Client: A glutamine near the end of a helix sits in this site, with charged and oily side chains close by. The target is a tetratricopeptide repeat group 5 domain-containing protein from Selenomonadales, or possibly one domain of it.

Target: MAASPQIINRLACQDKDGIIQYLTAAGQVQDNAAAQNQWFDDMNRVRQTLPMVLNLDELLAICEAVLTAYPKANNALFQRAIILNDKGEYQDALTIINQIYPLMTGGKKPALFLKVQLLKCLGAPVSEINDVLTELEGLG

Starting nanobody: QVQLVESGGGLVQAGGSLRLSCAASGFTLYFHRVYWYRQAPGKEREWVAAIDVFYDETEYADSVKGRFTISRDNAKNTVYLQMNSLKPEDTAVYYCYVNYREKYWGQGTQVTVSA

Folding the sequences together gives this model.
């Protein structure tokens, strides 16, 4: 899914403050699946340009602002887990994935791919990693 | 510790095929854009192909379009470059590259295409 024009244009202009303001507000639009999917994609696209406009801490702060308003926002928790993994905070990321995974109605495959890598980084037993890979295969 | 490891290079006759692999450890490729670059002797490093792994969206340089295919195996945390109809001008060291916290390059794998 393409990034929104708000993100595309602001990245091109290196408008850091505009990106932060937009994503913080857009992330708080709850009860609108299309808006949440677009916010998730916009966060992915901004993260792919790091550190050109934003750094990891600034991106994390967006997630924290959304979670302050909506502590159970699954998309913000998932983005937080991705960012924590990128920062090397593997156990904290894994804790989030384990908490949100049973509640997810979509995006289960991406969550399990992240979990496999987190378990590898944490030195988990091969049997535990293989169990997650088996579950991934079951999701088709 | 973040690593990218390329493999699959070698010597091949013109018209032949090779498949390169880029395996990542220390992070998941799934949420990132992965690039293949190549550098021939005496030339600047040039972009070859890219994949946005999450969206499975691919792009190719004009010089390889139709001959090279980039793909992924998310369970193995690996990206591939299938190179068909190889030409002597494809001879180069091939590198995979990701920019997520900082620039990460693999060590490269040599591809040599003989006439």
């Amino acid at each position: 899914m393409a990034a929104s024009p708000q993100i595309i244009n602001r990245l091109a202009c290196q408008d850091k403050d505009g990106i932060i303001q937009y994503l913080t507000a857009a992330g708080q639009v709850q009860d609108n699946a299309a808006a949440q999917n677009q916010w998730f994609d916009d966060m992915n696209r901004v993260r792919q340009t790091l550190p050109m406009v934003l750094n990891l801490d600034e991106l994390l702060a967006i997630c924290e602002a959304v979670l302050t308003a909506y502590p159970k926002a699954n998309n913000a928790l998932f983005q937080r887990a991705i960012i924590l993994n990128d920062k090397g905070e593997y156990q904290d990321a894994l804790t989030i994935i384990n908490q949100i995974y049973p509640l997810m109605t979509g995006g289960k495959k991406p969550a399990l791919f992240l979990k496999v890598q987190l378990l590898k980084c944490l030195g988990a037993p091969v049997s535990e990693i293989n169990d997650v890979l088996t579950e991934l295969e079951g999701l088709g | 510790q973040v690593q990218l490891v390329e493999s699959g290079g070698g010597l091949v006759q013109a018209g032949g095929s090779l498949r390169l692999s880029c395996a990542a450890s220390g992070f998941t490729l799934y949420f990132h854009r992965v690039y293949w670059y190549r550098q021939a002797p005496g030339k600047e490093r040039e972009w070859v192909a890219a994949i946005d792994v999450f969206y499975d969206e691919t792009e190719y340089a004009d010089s390889v379009k139709g001959r090279f295919t980039i793909s992924r195996d998310n369970a193995k945390n690996t990206v591939y470059l299938q190179m068909n109809s190889l030409k002597p001008e494809d001879t180069a060291v091939y590198y995979c590259y990701v920019n997520y916290r900082e620039k990460y390059w693999g060590q490269g794998t040599q591809v040599t295409v003989s006439a």

Consultant: Every structure and outcome here is a prediction, and none rests on a binding measurement. Numbering runs sequentially along each chain, with no antibody scheme. All mutations are in the nanobody, and each design is made from, and compared with, the best so far: the incumbent.

Client: How would you classify p.Phe27Tyr, p.Thr28His, p.Asp52Asn and p.Tyr55Asp together: enhancing, neutral or detrimental?

Consultant: Strongly detrimental, by prediction. No reliable pose emerges. Originally, the binder's Asp52 forms a salt bridge with target Arg45, and its Tyr55 hydrogen-bonds to target Asp41 and Asn44. An aspartate near Asp41 could be repelled, though the mutations cannot be judged separately.

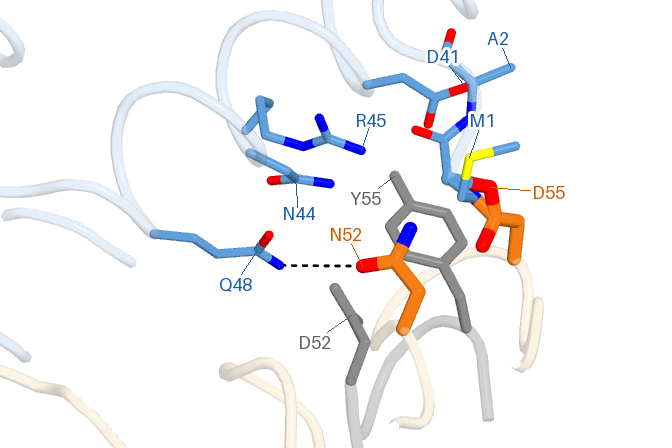
Mutations p.Tyr55Asp and p.Asp52Asn near target Asp41, Asn44, Arg45 and Gln48, with old side chains gray, new ones orange and target residues blue. Dashes in these pictures mark polar contacts in a single prediction; the text follows the consensus of the predictions, so the two can differ.

Client: Is a design with p.Tyr30Phe and p.His32Gly likely to gain or lose affinity?

Consultant: Likely to lose it, and its pose is uncertain. In the starting CDR1, Tyr30 rests on target Pro110 and Phe113, while His32 only grazes target Gln48 and Asp86. Phenylalanine lacks the hydroxyl and glycine may loosen the loop; either could matter.

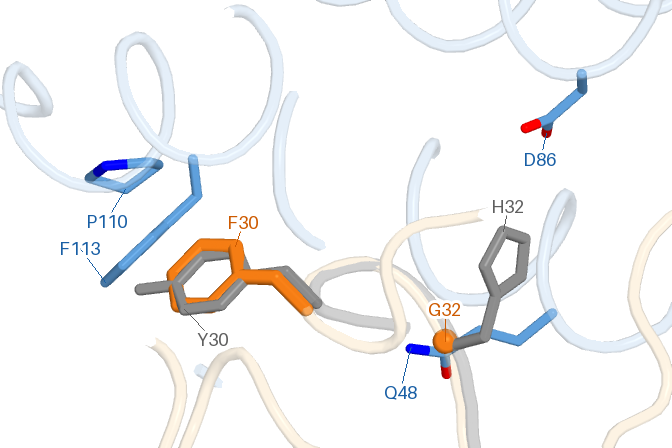
Mutations p.Tyr30Phe and p.His32Gly near target Gln48, Asp86, Pro110 and Phe113.

Client: Would p.Asp52Asn with p.Asn99Arg hurt how the binder sticks?

Consultant: No, it is predicted to help. The binder's Asn52 gives up the salt bridge to target Arg45 but keeps a hydrogen bond to Gln48. In CDR3, Asn99 hardly reaches the target, whereas Arg99 bonds to the backbone of target Arg47 and lies against Leu50 and Met52. That extra reach may outweigh the lost bridge. Both mutations carry forward.

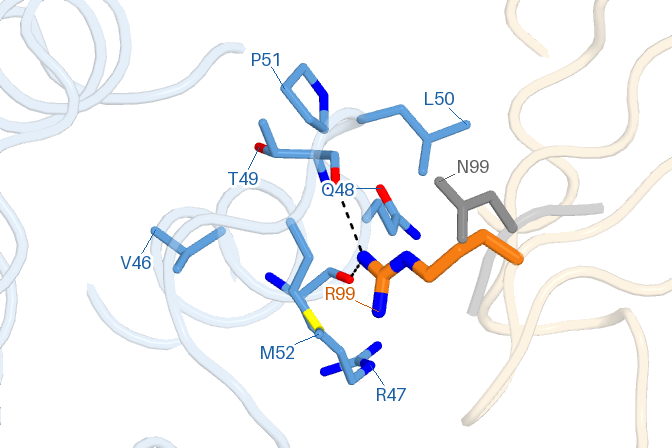
Mutation p.Asn99Arg near target Arg47, Leu50 and Met52.

Client: What follows from p.Gly26Leu, p.Tyr30Lys, p.Phe31Arg and p.Asn52Gly?

Consultant: Decline, and a steep one in the prediction, with no dependable pose. The incumbent's Phe31 nestles among target Phe78, Ile82, Pro110 and Leu114. Putting charges there and at neighboring position 30 plausibly suits this oily surface badly, though the other mutations may contribute.

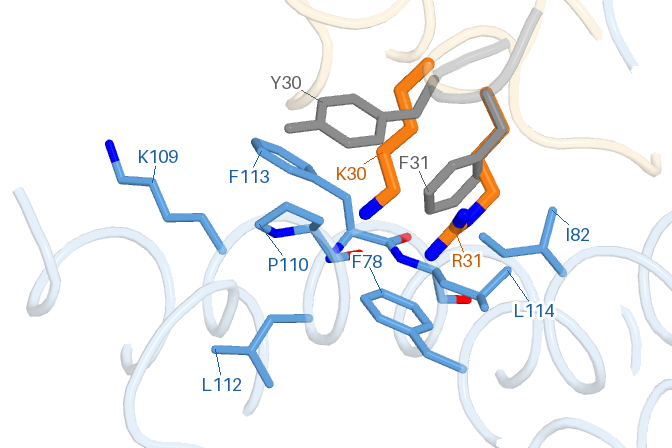
Mutations p.Phe31Arg and p.Tyr30Lys, laid onto the earlier design's pose, near target Phe78, Ile82, Pro110, Phe113 and Leu114.

Client: Does p.Arg33Ile with p.Glu102Arg compromise binding relative to the incumbent?

Consultant: No, it is predicted to roughly match it. The binder's Ile33 leans on target Gln48 as Arg33 does, and position 102 makes no lasting contact with either side chain. Some CDR3 contacts drop away without evident cost. The incumbent stays.

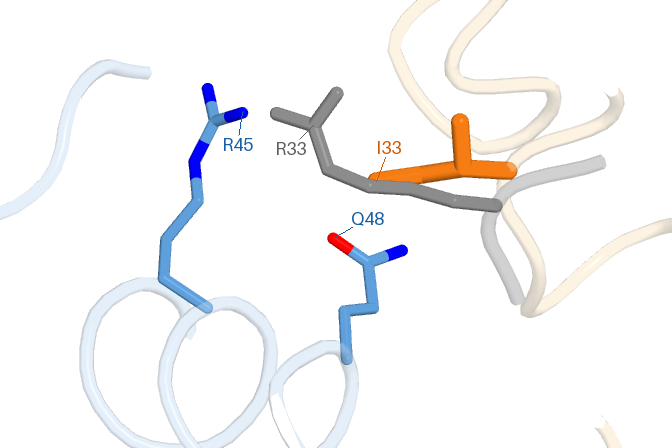
Mutation p.Arg33Ile near target Arg45 and Gln48.

Client: Do p.Phe27Leu, p.Arg33Ile, p.Tyr100Arg and p.Arg101Thr make it bind better?

Consultant: Yes, predicted binding goes up greatly. The binder's Tyr100 already touches target Asp86 and bonds to its backbone; Arg100 keeps both and adds a salt bridge. Thr101 gives up Arg101's hold on target Asp86 and Lys87. Leu27 loses a backbone bond to target Gln117, but neighboring Thr28 gains packing on target Phe113 and Leu114. Ile33 still meets target Gln48. The charge pairing is an attractive explanation, although no design isolates it. All four mutations carry forward.

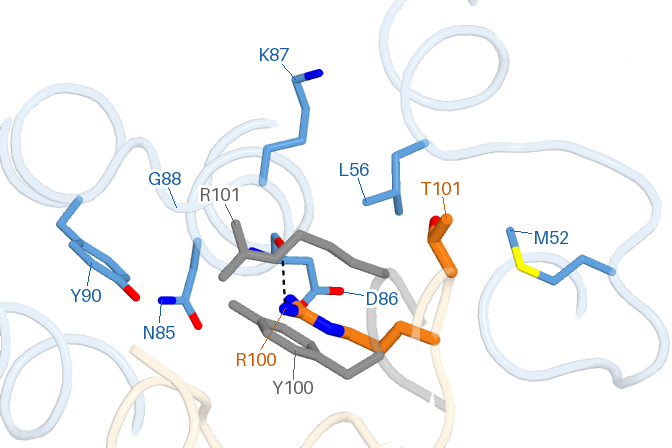
Mutations p.Tyr100Arg and p.Arg101Thr near target Met52, Leu56, Asp86 and Lys87.

Client: How would you classify p.Phe31Ala with p.Thr101Ala?

Consultant: Predicted to be highly detrimental, leaving no trustworthy pose. The binder's Thr101 only brushes target Met52 and Leu56, so suspicion falls on Phe31. A methyl group cannot fill the space its ring occupies among target Phe78, Ile82, Pro110 and Leu114.

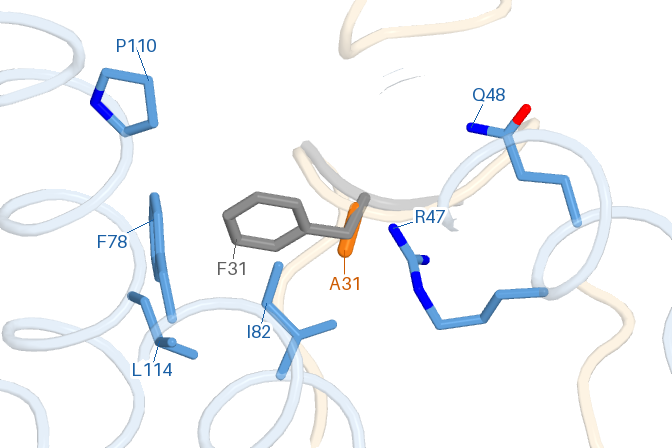
Mutation p.Phe31Ala near target Phe78, Ile82, Pro110 and Leu114.

Client: Is affinity likely to rise or fall with p.His32Asn and p.Ile33Thr?

Consultant: Likely to fall a long way. In this incumbent, His32 hydrogen-bonds to target Asp86; Asn32 loses that bond and just skims target Gln48. The binder's Thr33 trades packing on Gln48 for a hydrogen bond, which apparently does not compensate.

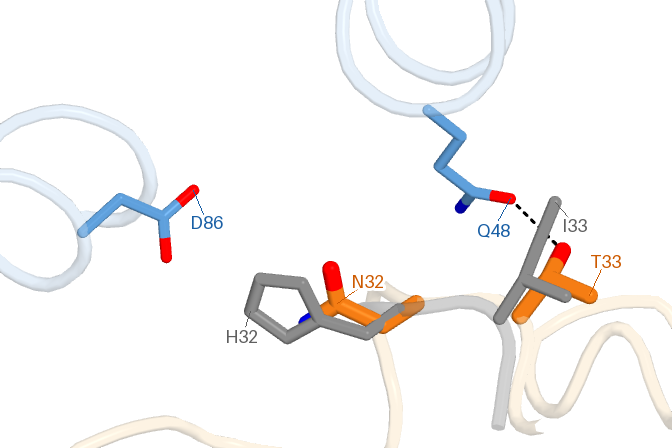
Mutations p.His32Asn and p.Ile33Thr near target Gln48 and Asp86.

Client: Would p.Tyr55Gly with p.Arg99Leu hurt?

Consultant: Yes, it is predicted to hurt badly. In CDR2, Tyr55 lies across target Met1, Asp41, Asn44 and Arg45, with hydrogen bonds as well; glycine keeps none of this. The binder's Phe54 shifts from target Phe40 toward Asp41 and Asn44, and its Leu99 scarcely touches target Leu50, where Arg99 packs.

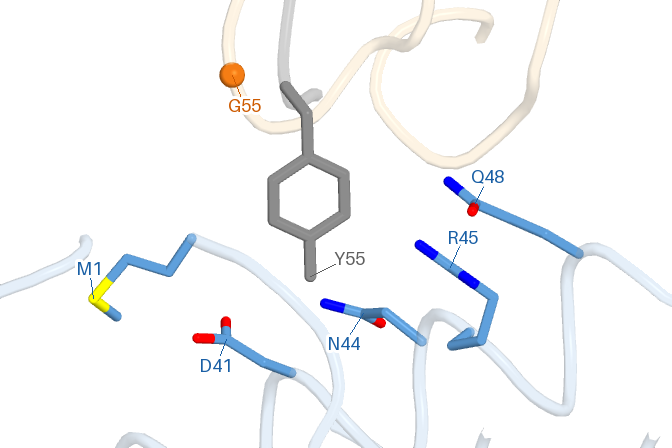
Mutation p.Tyr55Gly near target Met1, Asp41, Asn44 and Arg45.

Client: What is the verdict on p.Tyr30Phe with p.His32Gly in the present incumbent?

Consultant: Decline, predicted to be large. The binder's Phe30 preserves the packing on target Pro110 and Phe113, but Gly32 cannot bond to target Asp86, and the binder's Thr28 leaves Phe113. The missing histidine seems the likelier cause.

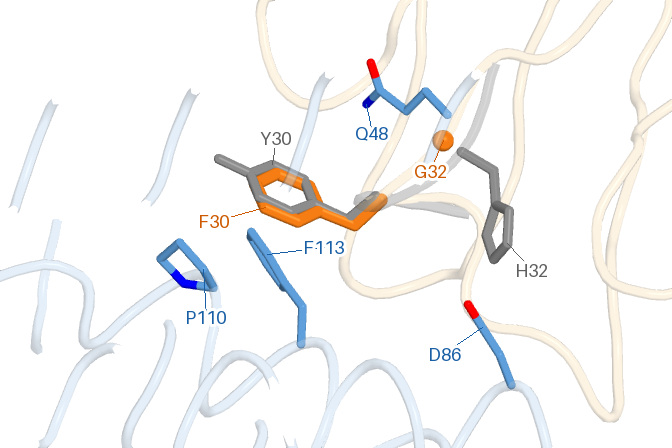
Mutations p.Tyr30Phe and p.His32Gly beside target Gln48, Asp86, Pro110 and Phe113.

Client: Do p.Leu27Phe, p.His32Asn, p.Arg99Asn and p.Thr101Arg compromise binding?

Consultant: Yes, severely, as modelled. The binder's Arg101 gains a bond to the backbone of target Lys87, and Asn99 still rests on target Leu50. However, Asn32 again misses target Asp86, and with Phe27 restored, Thr28 loses target Phe113 and Leu114. The CDR1 losses may dominate.

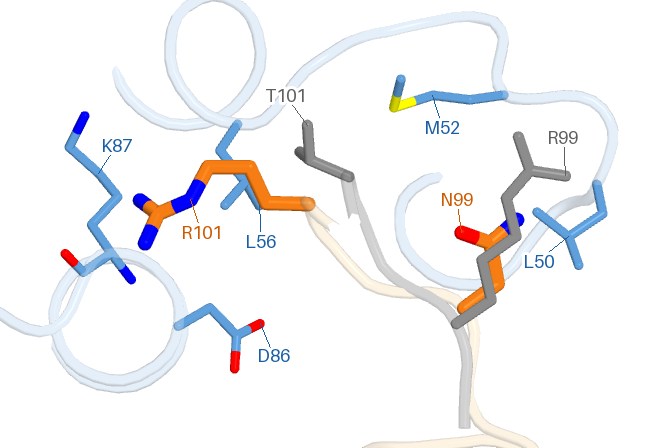
Mutations p.Thr101Arg and p.Arg99Asn near target Leu50, Met52, Leu56 and Lys87.

Client: Do p.Leu27Ser, p.Phe54Leu, p.Tyr55Trp and p.Arg100Gly improve binding?

Consultant: No, it is expected to bind far worse, and no convincing pose appears. Glycine cannot form Arg100's salt bridge to target Asp86. Tryptophan lacks Tyr55's hydroxyl, and leucine removes the ring that meets target Phe40. Any of these could be responsible.

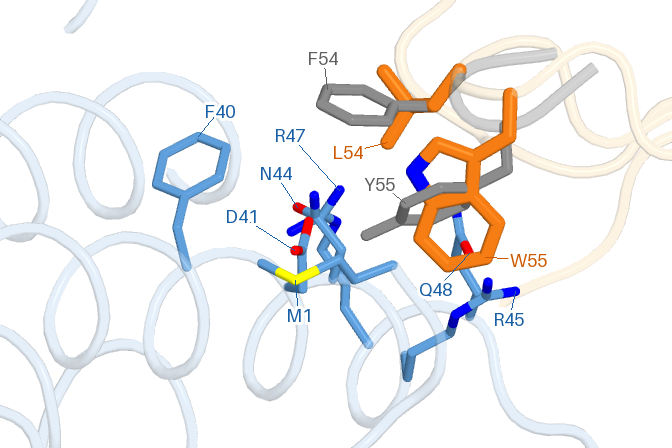
Mutations p.Tyr55Trp and p.Phe54Leu, laid onto the earlier design's pose, near target Phe40, Asp41, Asn44 and Arg45.

Client: Enhancing, neutral or detrimental: p.Gly26Tyr, p.Ile33Glu, p.Phe54Leu and p.Arg99Leu?

Consultant: Very detrimental, the prediction says. The binder's Tyr26 packs against target Tyr90 and Cys121, but Gly26's backbone bond to Tyr90 disappears. Glu33 largely lets go of target Gln48, Leu54 moves from target Phe40 to Asn44, and Leu99 from target Leu50 to Pro51. The new contacts seem poor substitutes.

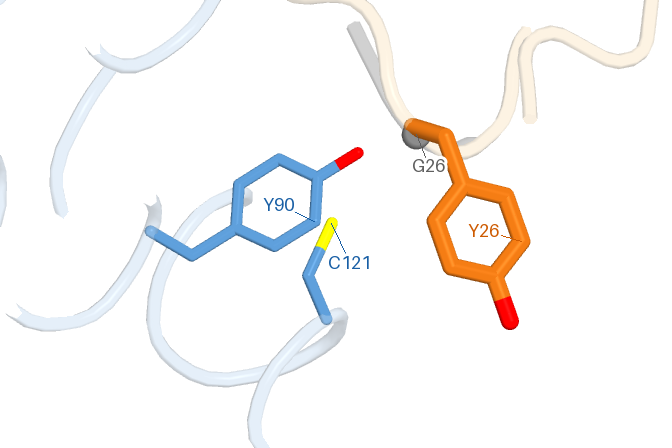
Mutation p.Gly26Tyr near target Tyr90 and Cys121.

Client: Should p.Leu27Phe, p.Ile33Arg, p.Asn52Asp and p.Arg99Leu gain or lose affinity?

Consultant: Likely lose, and heavily. The binder's Asp52 recovers the salt bridge to target Arg45, and Leu99 contacts target Leu50 and Pro51. Yet Arg33 hardly meets target Gln48, the binder's Phe31 loses its backbone bond to that glutamine, and Thr28 slips off target Phe113. A restored salt bridge need not mean a better design.

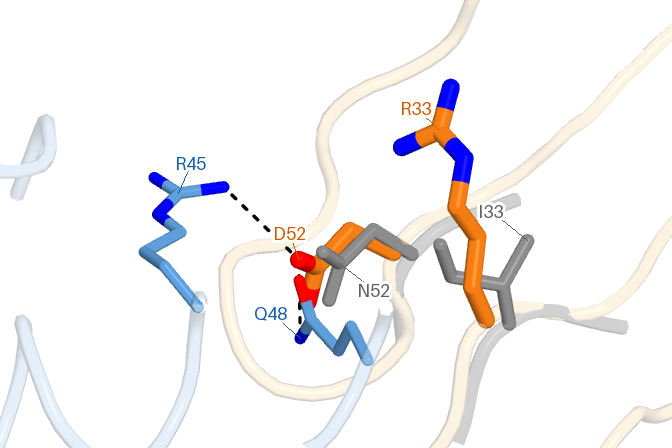
Mutations p.Asn52Asp and p.Ile33Arg near target Arg45 and Gln48.

Client: Would p.Leu27Ala with p.Arg99His hurt?

Consultant: Yes, it is predicted to hurt. The binder's Ala27, like Leu27, only grazes target Asn85 and Gln117, and His99 keeps the packing on target Leu50. Thr28 loses target Phe113 while Phe54 gains target Pro110. These small shifts do not clearly explain the drop.

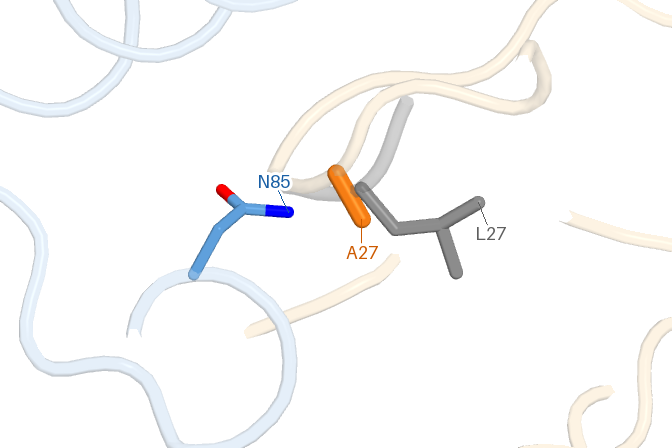
Mutation p.Leu27Ala near target Asn85.

Client: A verdict on p.Gly26Leu, p.Tyr35Ile, p.Tyr55Arg and p.Arg99Tyr?

Consultant: Decline, a sharp one by prediction, without a credible pose. The binder's Tyr35 has little contact to lose, but Gly26, Tyr55 and Arg99 all engage the target. Arginine at 55 could pair with target Asp41, yet it would also lie near target Arg45 and lack the ring. The cause remains unresolved.

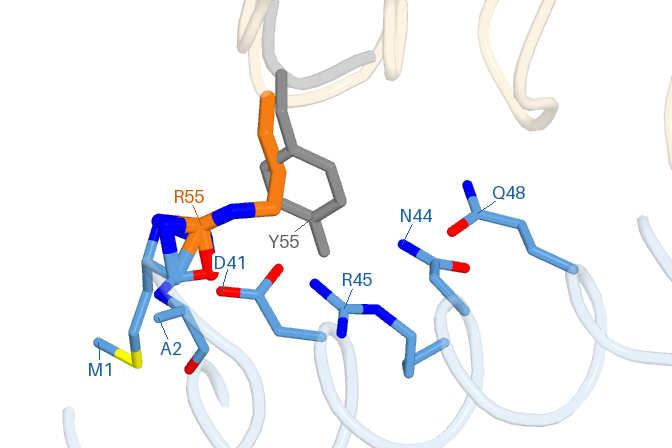
Mutation p.Tyr55Arg near target Asp41, Asn44 and Arg45.

Client: Which design is best overall?

Consultant: The one carrying p.Phe27Leu, p.Arg33Ile, p.Asp52Asn, p.Asn99Arg, p.Tyr100Arg and p.Arg101Thr. It is predicted to bind far better than the start, with a confidently modelled interface.

Final nanobody: QVQLVESGGGLVQAGGSLRLSCAASGLTLYFHIVYWYRQAPGKEREWVAAINVFYDETEYADSVKGRFTISRDNAKNTVYLQMNSLKPEDTAVYYCYVRRTEKYWGQGTQVTVSA

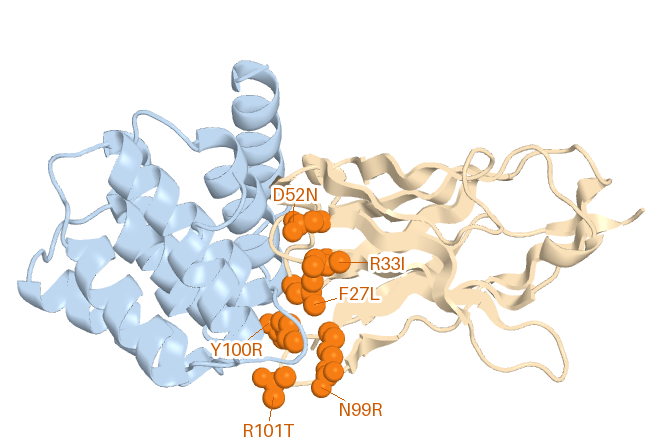
The final complex, with the target pale blue, the binder pale orange and side chains that differ from the start as orange spheres.

Client: What does this target want from a binder?

Consultant: The predictions favor aromatic rings on its oily surface: binder Phe31 among target Phe78, Ile82, Pro110 and Leu114, and Tyr30 over Pro110 and Phe113. Alongside, they favor a small Thr28, which also bonds to target Asn85, with leucine before it and Gly26 offering its backbone to target Tyr90.

At target Asp86, they favor complementary partners: binder His32 for a hydrogen bond and Arg100 for a salt bridge. Target Gln48 takes packing from binder Ile33 and hydrogen bonds from Asn52 and the Phe31 backbone. In CDR2, the preference is for Phe54 against target Phe40 and Tyr55, with both ring and hydroxyl, at target Asp41 and Asn44; binder Glu57 pairs with target Arg45. Binder Arg99 is favored beside target Leu50, although contacts do not fully explain why.

The predictions argue against shrinking or charging the binder's Phe31, replacing His32, Tyr55 or Arg99, and adding bulk at Gly26. Because every design combines mutations, these preferences are inferences from recurring patterns.